Nanobody variants against a bacterial PIN domain-containing protein

Our target is a PIN domain-containing protein from bacteria: MFLLDTHTLIWFLDNDSRLPPSTKEQIESAESVFVSIVSLWEIAIKINIGKLTLKTDFQAIEQNLVTQDISILPIDITAIKVYLDLPLHHRDPFDRIIIAQSIDLDLTIVSGDLQFDAYPVTRLWNI

Our starting nanobody, numbered sequentially along the chain, is: EVQLVESGGGLVQPGRSLTLSCAASGFTFGFIAATWYRQAPGKQRELVAFIFIDIPVYADSVKGRFTISRDNAKNSIYLQMNSLRPEDTALYYCAAEVPDPDDDDFPLSYWGQGTQVTVSS

Here is the predicted structure of the unmutated complex.
């Protein structure tokens, strides 16, 4: 079961070559793929402040996720308890929520960010 | 130098409402995350409500009765408590994570001193 980080989600939706083809194939063949609601908030904020331009229309993201059979994870109280106890190896609060959800639900994070390896998570990134 | 001060507690009858406030004093900045906790006499501290950006999360015991919100313009976090019950009697206090003014540092965590809520006939 996979949980995409925000960059992986963006690159997957845009068919961006920064997502390695072998990792893309694993996402597409996986039985269960998730994204966090906080990744959608991060994308919306970055578009609003001009730091991100998607090829995909932002209004279409939810429909595209449904078409790709990608589920949006809400934040549950159990994940918040994990979040509040996380060591401060990583400063990005969006990523810290994603890490907490990965630990709480025993999901594999799909991310090219090596900093996730400081946490008790399984990370997937095949070049 | 940032301080969190809770207010709005008091003695109320069952079924009534209270609004708790948690105000930050100091520099103006946005909250990343904020939490309301409560501790009843003889019990362990429990998480009541959490807000990350604009996403609220609630303990099961308060869902549908309590609402957490924030107003970054006022540097404040609120807890609207409706349909209060005697088991809601506790010391309520807030905690918040804020950006460090130095971009290279970790988020700073602050705690308030608490405000008493007593629900009694």
């Amino acid at each position: 079961m996979f949980l995409l980080d925000t960059h992986t989600l963006i690159w997957f939706l845009d068919n961006d070559s920064r997502l390695p083809p072998s990792t893309k194939e694993q996402i597409e063949s996986a039985e269960s793929v998730f994204v966090s609601i906080v990744s959608l908030w991060e994308i919306a904020i970055k578009i609003n402040i001009g730091k991100l331009t998607l090829k995909t229309d932002f209004q279409a993201i939810e429909q595209n996720l449904v078409t790709q059979d990608i589920s949006i994870l809400p934040i549950d109280i159990t994940a918040i308890k994990v979040y509040l106890d996380l060591p401060l190896h990583h400063r990005d609060p969006f990523d810290r929520i994603i890490i907490a959800q990965s630990i709480d639900l025993d999901l594999t994070i799909v991310s090219g960010d090596l900093q996730f390896d400081a946490y008790p998570v399984t990370r997937l990134w095949n070049i | 130098e940032v301080q969190l001060v809770e207010s709005g507690g008091g003695l109320v009858q069952p079924g009534r409402s209270l609004t708790l406030s948690c105000a930050a004093s100091g520099f103006t900045f946005g909250f990343i995350a904020a939490t309301w906790y409560r501790q009843a006499p003889g019990k362990q501290r429990e998480l009541v409500a959490f807000i990350f950006i604009d996403i609220p999360v609630y303990a099961d015991s308060v869902k549908g009765r309590f609402t957490i919100s924030r107003d970054n313009a006022k540097n404040s976090i609120y807890l609207q408590m409706n349909s209060l019950r005697p088991e809601d009697t506790a010391l309520y206090y807030c905690a918040a994570e804020v950006p460090d003014p130095d971009d290279d540092d970790f988020p700073l965590s602050y705690w308030g001193q608490g405000t008493q809520v007593t629900v009694s006939s």

Every effect we discuss rests on how a model rates a predicted interface, so structures and outcomes alike are computed, not measured.

1. Adding F52Y+D105K to the binder should make binding far weaker. Binder F52, in CDR2, starts out nestled against target V38, P93, F94 and I97, while D105 in CDR3 only grazes target R91. The mutant cannot be placed reliably on the target. A hydroxyl may be unwelcome on that greasy patch, and lysine may repel arginine, but we cannot separate the two effects.

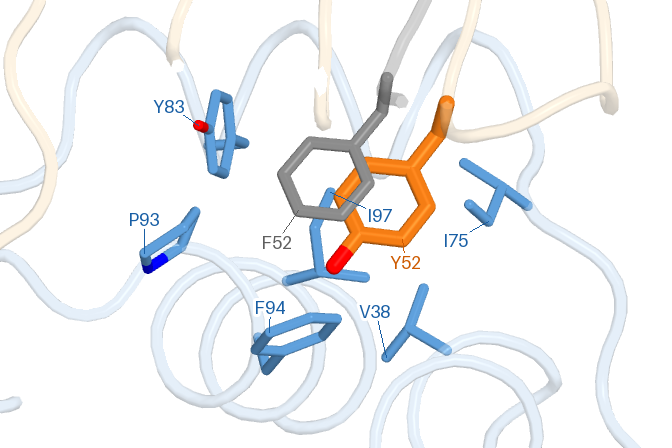
F52Y is shown by target V38, P93, F94 and I97, with the old side chain gray, the new one orange and target residues blue. Here and below, any dashes link polar atoms that lie close in one sampled model; the text goes by what most predictions agree on, which may be fewer bonds.

2. Next we examine binding for F52L+D105Q, and the prediction is a large loss relative to the working design, still our starting sequence. Again no dependable pose emerges. Leucine stays hydrophobic and glutamine adds no positive charge, so perhaps the flat ring of binder F52 matters, or the negative charge near target R91.

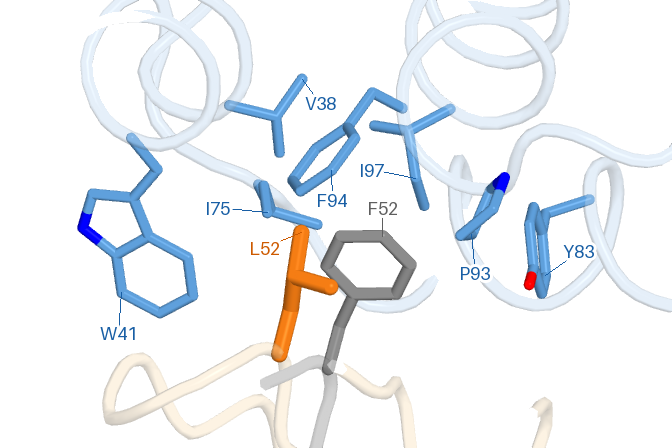
F52L is shown among target V38, W41, P93, F94 and I97.

3. Introduce D104E+P107Y and what you get is a predicted improvement in binding. Both old CDR3 residues only brush target R91. Now E104 has no lasting contact, but Y107 rests on target P93, and binder E97 gains a salt bridge to target R96. Aromatic rings stack well on proline, so that pairing and the new bridge plausibly both help. This becomes the working design.

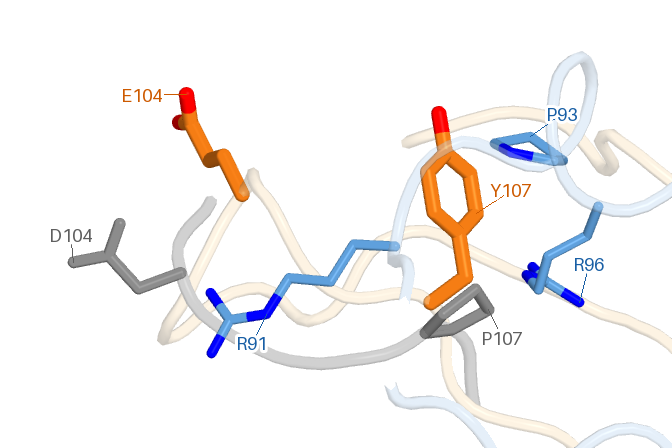
D104E+P107Y is shown with target R91, P93 and R96.

4. With A33T+F52L, binding should be weaker. In CDR1, threonine turns a glancing contact with target Y83 into real packing, and binder Y107 picks up target R91, but binder E97 stops packing against Y83. Leucine at 52 keeps target V38, P93 and F94 yet loses I97, which suggests it fills the patch less completely than phenylalanine. We keep neither edit.

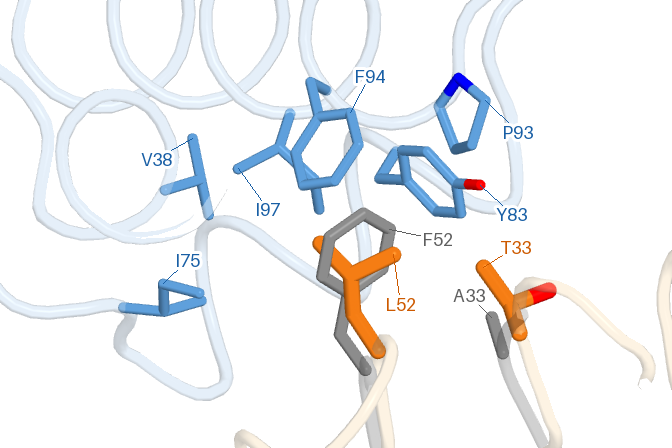
A33T+F52L is shown with target V38, Y83, P93, F94 and I97.

5. For F52G+V57F+D102E, predicted binding falls far below that of the working design. Glycine strips away the ring at binder position 52, and phenylalanine may crowd the spot where V57 meets target I75, I77 and I80. Binder D102 has no steady partner to lose. Without a trustworthy pose for the mutant, these readings remain inferences.

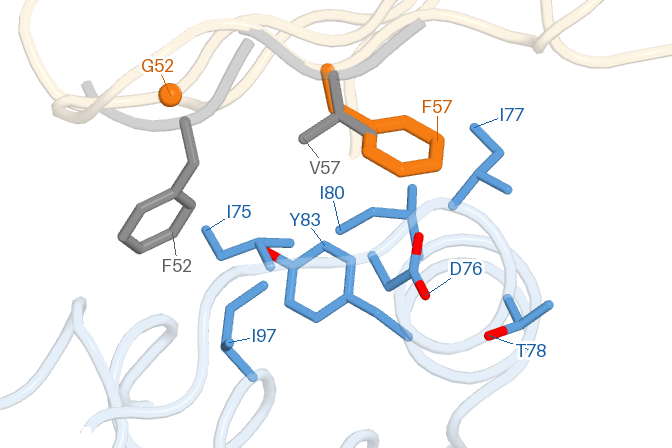
F52G+V57F is laid onto the earlier design's pose, near target I75, I77, I80 and I97.

6. Make F52Y+D103R+Y107M and you get a steep decline in predicted binding. The model settles on no clear arrangement, and three contacts are at stake: binder F52 on its hydrophobic patch, binder Y107 on target P93, and the salt bridge from binder D103 to target R91. Arginine at 103 would turn that attraction into repulsion, though any of the edits could contribute.

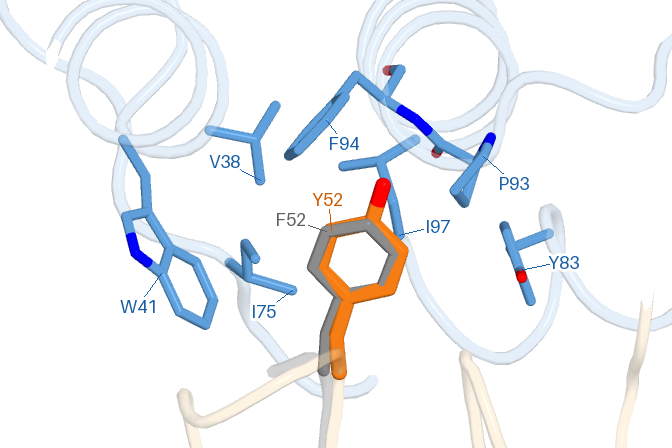
F52Y is shown beside target V38, Y83, P93, F94 and I97.

7. Putting I32V+I55G into the binder should weaken binding greatly. In the working design, I32 leans on target P93, and I55 lies against target I37, W41 and I75. Both edits remove hydrophobic surface, and glycine may also loosen CDR2. The mutant's placement is too uncertain to check either idea.

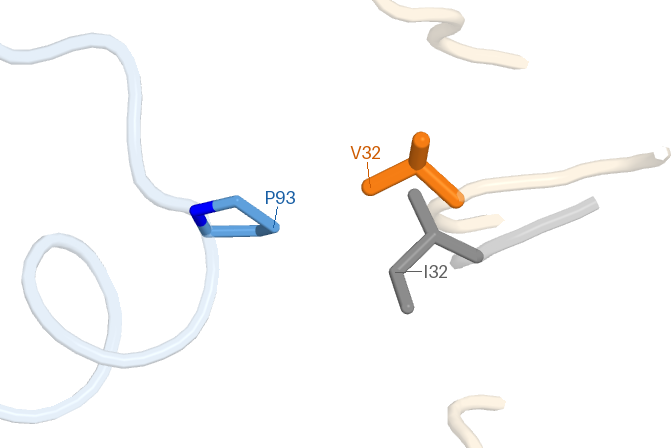
I32V is laid onto the earlier design's pose, next to target P93.

8. We turn to I55V+F106E, and the computed result is a large loss of binding against the working design. Valine shortens the side chain facing target W41, while glutamate replaces a ring lying on target R91. You might expect glutamate to pair with that arginine, but no convincing complex forms to support the idea.

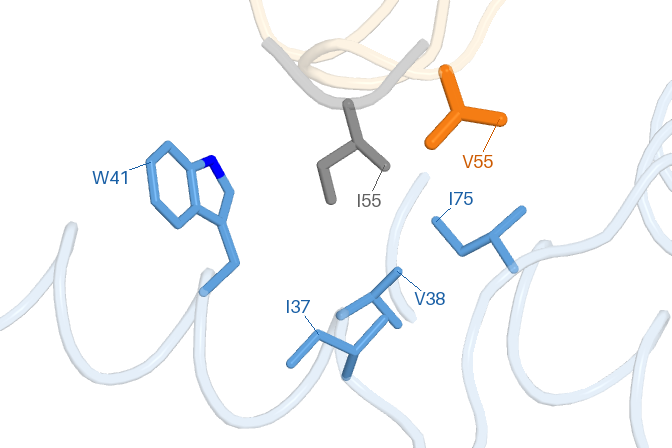
I55V is shown with target I37, V38, W41 and I75.

9. Introduce I55R+D105E and the model gives you a decline in binding. Where binder I55 fits against target I37, W41 and I75, arginine merely skims I37. Binder E105 loses the faint contact with target R91, and binder F50 comes off target I97. A long, charged side chain seems ill suited to the nonpolar surface around position 55. The working design stays as it is.

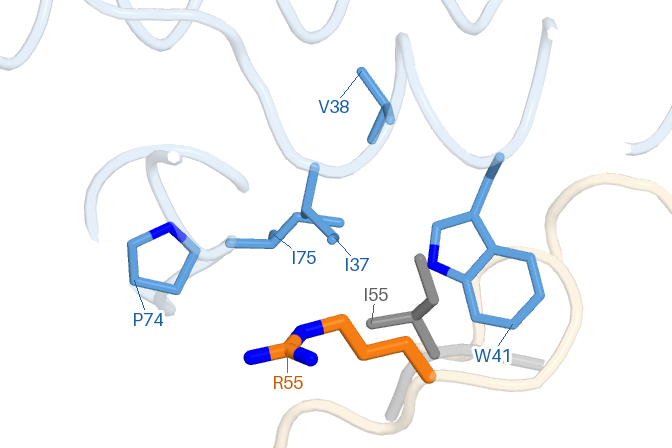
I55R is shown with target I37, W41, P74 and I75.

10. Adding I55V+Y58N+E97S should leave binding much weaker. Binder E97 hydrogen-bonds to target Y83, packs against it and forms the salt bridge with target R96; serine is uncharged and probably too short to stand in. Binder I55 is trimmed again, and Y58 gives up its ring at the edge of target I77. With no reliable pose, we cannot divide the blame.

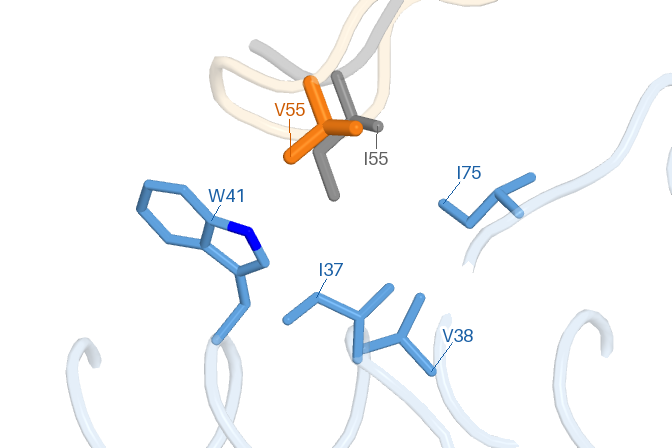
I55V is shown facing target I37, V38, W41 and I75.

11. When we examine A33F+I55L+Y58A, the prediction is a heavy loss relative to the working design. Binder A33 sits just within reach of target Y83, where a phenyl ring may not fit. Leucine changes the branching against target W41, and alanine removes most of binder Y58. The model cannot position this mutant with confidence, so the cause stays open.

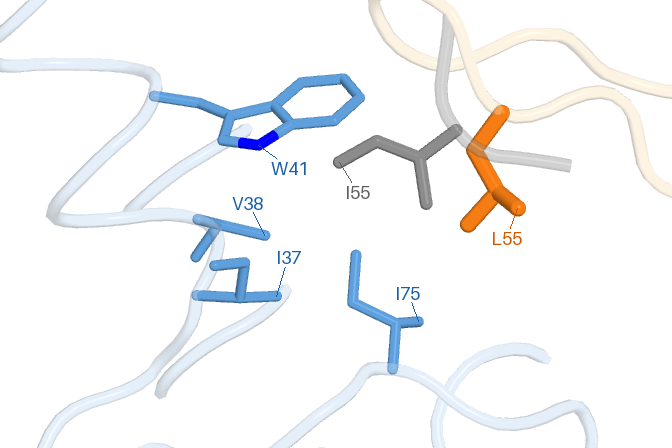
I55L is shown with target I37, V38, W41 and I75.

12. Bring in I53V+E97R+D105Y and you get a sharp drop in expected binding. Binder I53 normally meets target F94, and D105 lies at the fringe of target R91. We have no credible new pose, but charge reversal is a natural suspect: arginine at binder position 97 would face target R96, the former salt-bridge partner.

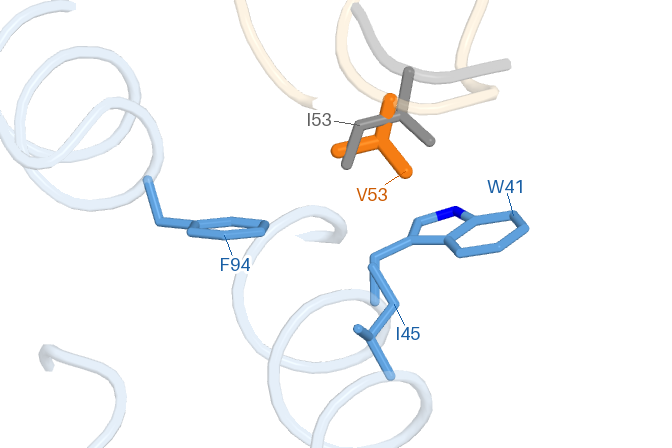
I53V is shown with target W41, I45 and F94.

13. Adding A59V+F106N should make binding tighter. Binder A59 hardly reaches target I77, whereas valine packs against it, plausibly extending the hydrophobic contact. Asparagine at 106 still lies along target R91, so that contact needs no aromatic ring. Binder E104 also gains a salt bridge to target K51 and binder Y107 reaches target D92, although binder E97 packs less against target Y83. We carry both edits forward.

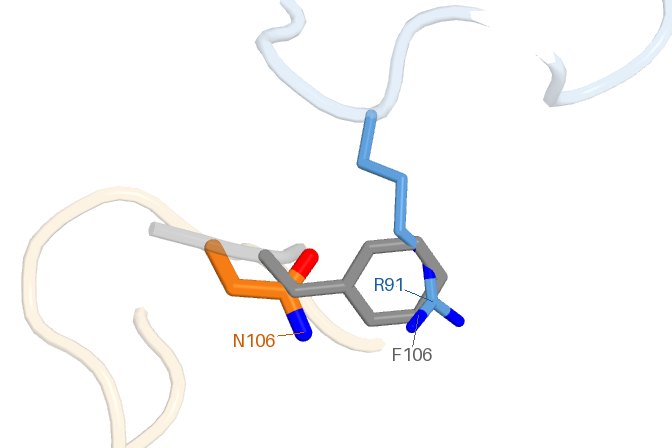
F106N is shown by target R91, with the old binder laid onto the new pose.

14. For A33Y+D54F, modelled binding comes out far behind the new working design. Binder A33 only brushes target Y83 and D54 has no steady contact, so lost contacts do not explain why the pose becomes uncertain. Two bulky rings may simply need more room than the interface offers.

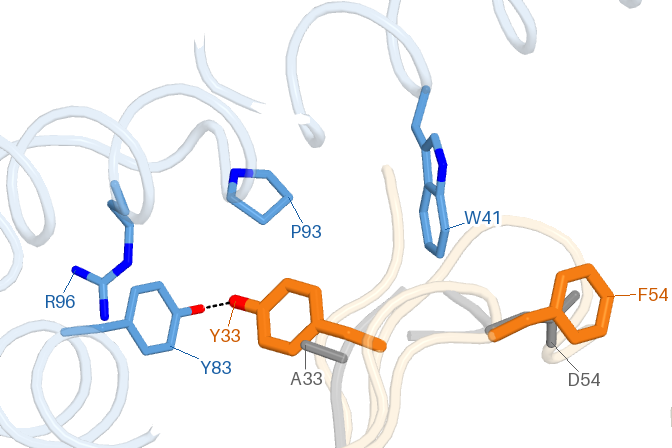
A33Y+D54F is shown with target W41, Y83, P93 and R96.

15. Introduce A33P+D54E+S109L and what you get is better predicted binding. Position 33 goes from grazing target Y83 to packing on target P93, and proline may also stiffen CDR1. The other two positions previously have no stable partner; now the longer E54 rests on target W41, and L109 just touches target L88. Binder E97 packs against target Y83 and L88, and binder N106 against target H89. In exchange, binder I32, Y37 and I55 let go of target P93, L84 and I37, respectively. No single edit can claim the gain, and all three join the working design.

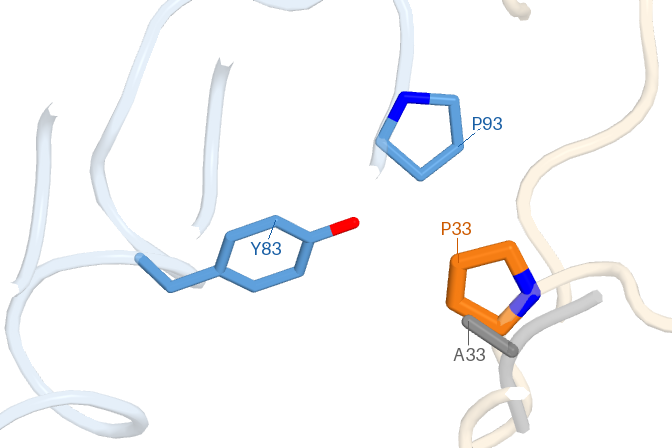
A33P is shown with target Y83 and P93.

16. With P33E+V57L, binding should be far weaker. Glutamate trades the packing on target P93 for a hydrogen bond to target Y83, and leucine keeps target I77 and I80 but loses I75. Binder I32 gains target F94, yet binder F50 leaves target I97, and binder E97 no longer packs on target Y83 or L88. The new hydrogen bond apparently cannot repay the lost packing, and we keep neither edit.

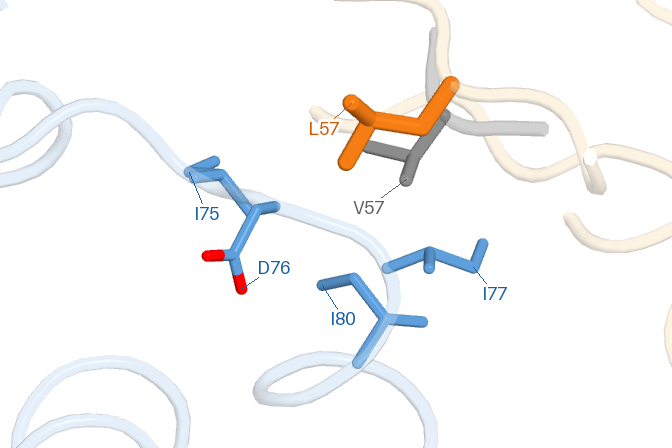
V57L is shown with target I75, D76, I77 and I80.

The best design overall is mutant 15, which carries A33P+D54E+A59V+D104E+F106N+P107Y+S109L. Its interface is modelled with confidence, and it is predicted to bind far better than the starting nanobody.

Here is its sequence: EVQLVESGGGLVQPGRSLTLSCAASGFTFGFIPATWYRQAPGKQRELVAFIFIEIPVYVDSVKGRFTISRDNAKNSIYLQMNSLRPEDTALYYCAAEVPDPDDEDNYLLYWGQGTQVTVSS

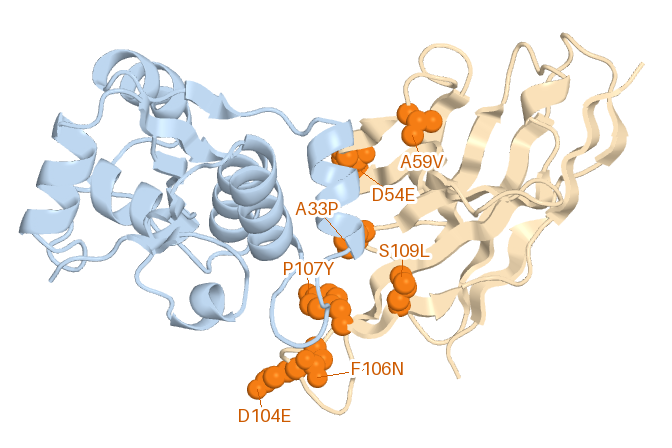
The whole final complex is shown with the target pale blue, the binder pale orange and side chains that differ from the start as orange spheres.

So what does this target want from a binder? Every mutant combines edits, so preferences at single positions are inferences. The predictions favor a largely hydrophobic CDR2. That means phenylalanine at 52 on target V38, P93, F94 and I97, with binder F50 alongside on target I80, Y83 and I97. It also means isoleucines at 53 and 55 around target W41, joined by glutamate at 54, and compact valines at 57 and 59 against target I77.

Around that core, they favor proline at binder position 33 and tyrosine at 107, both meeting target P93, and glutamate at 97 to engage target Y83 and R96. A neutral asparagine serves at 106, beside target H89. They argue against replacing binder F52, I55 or E97, enlarging V57, putting an aromatic or charged side chain at 33, and bringing positive charge toward target R91 and R96.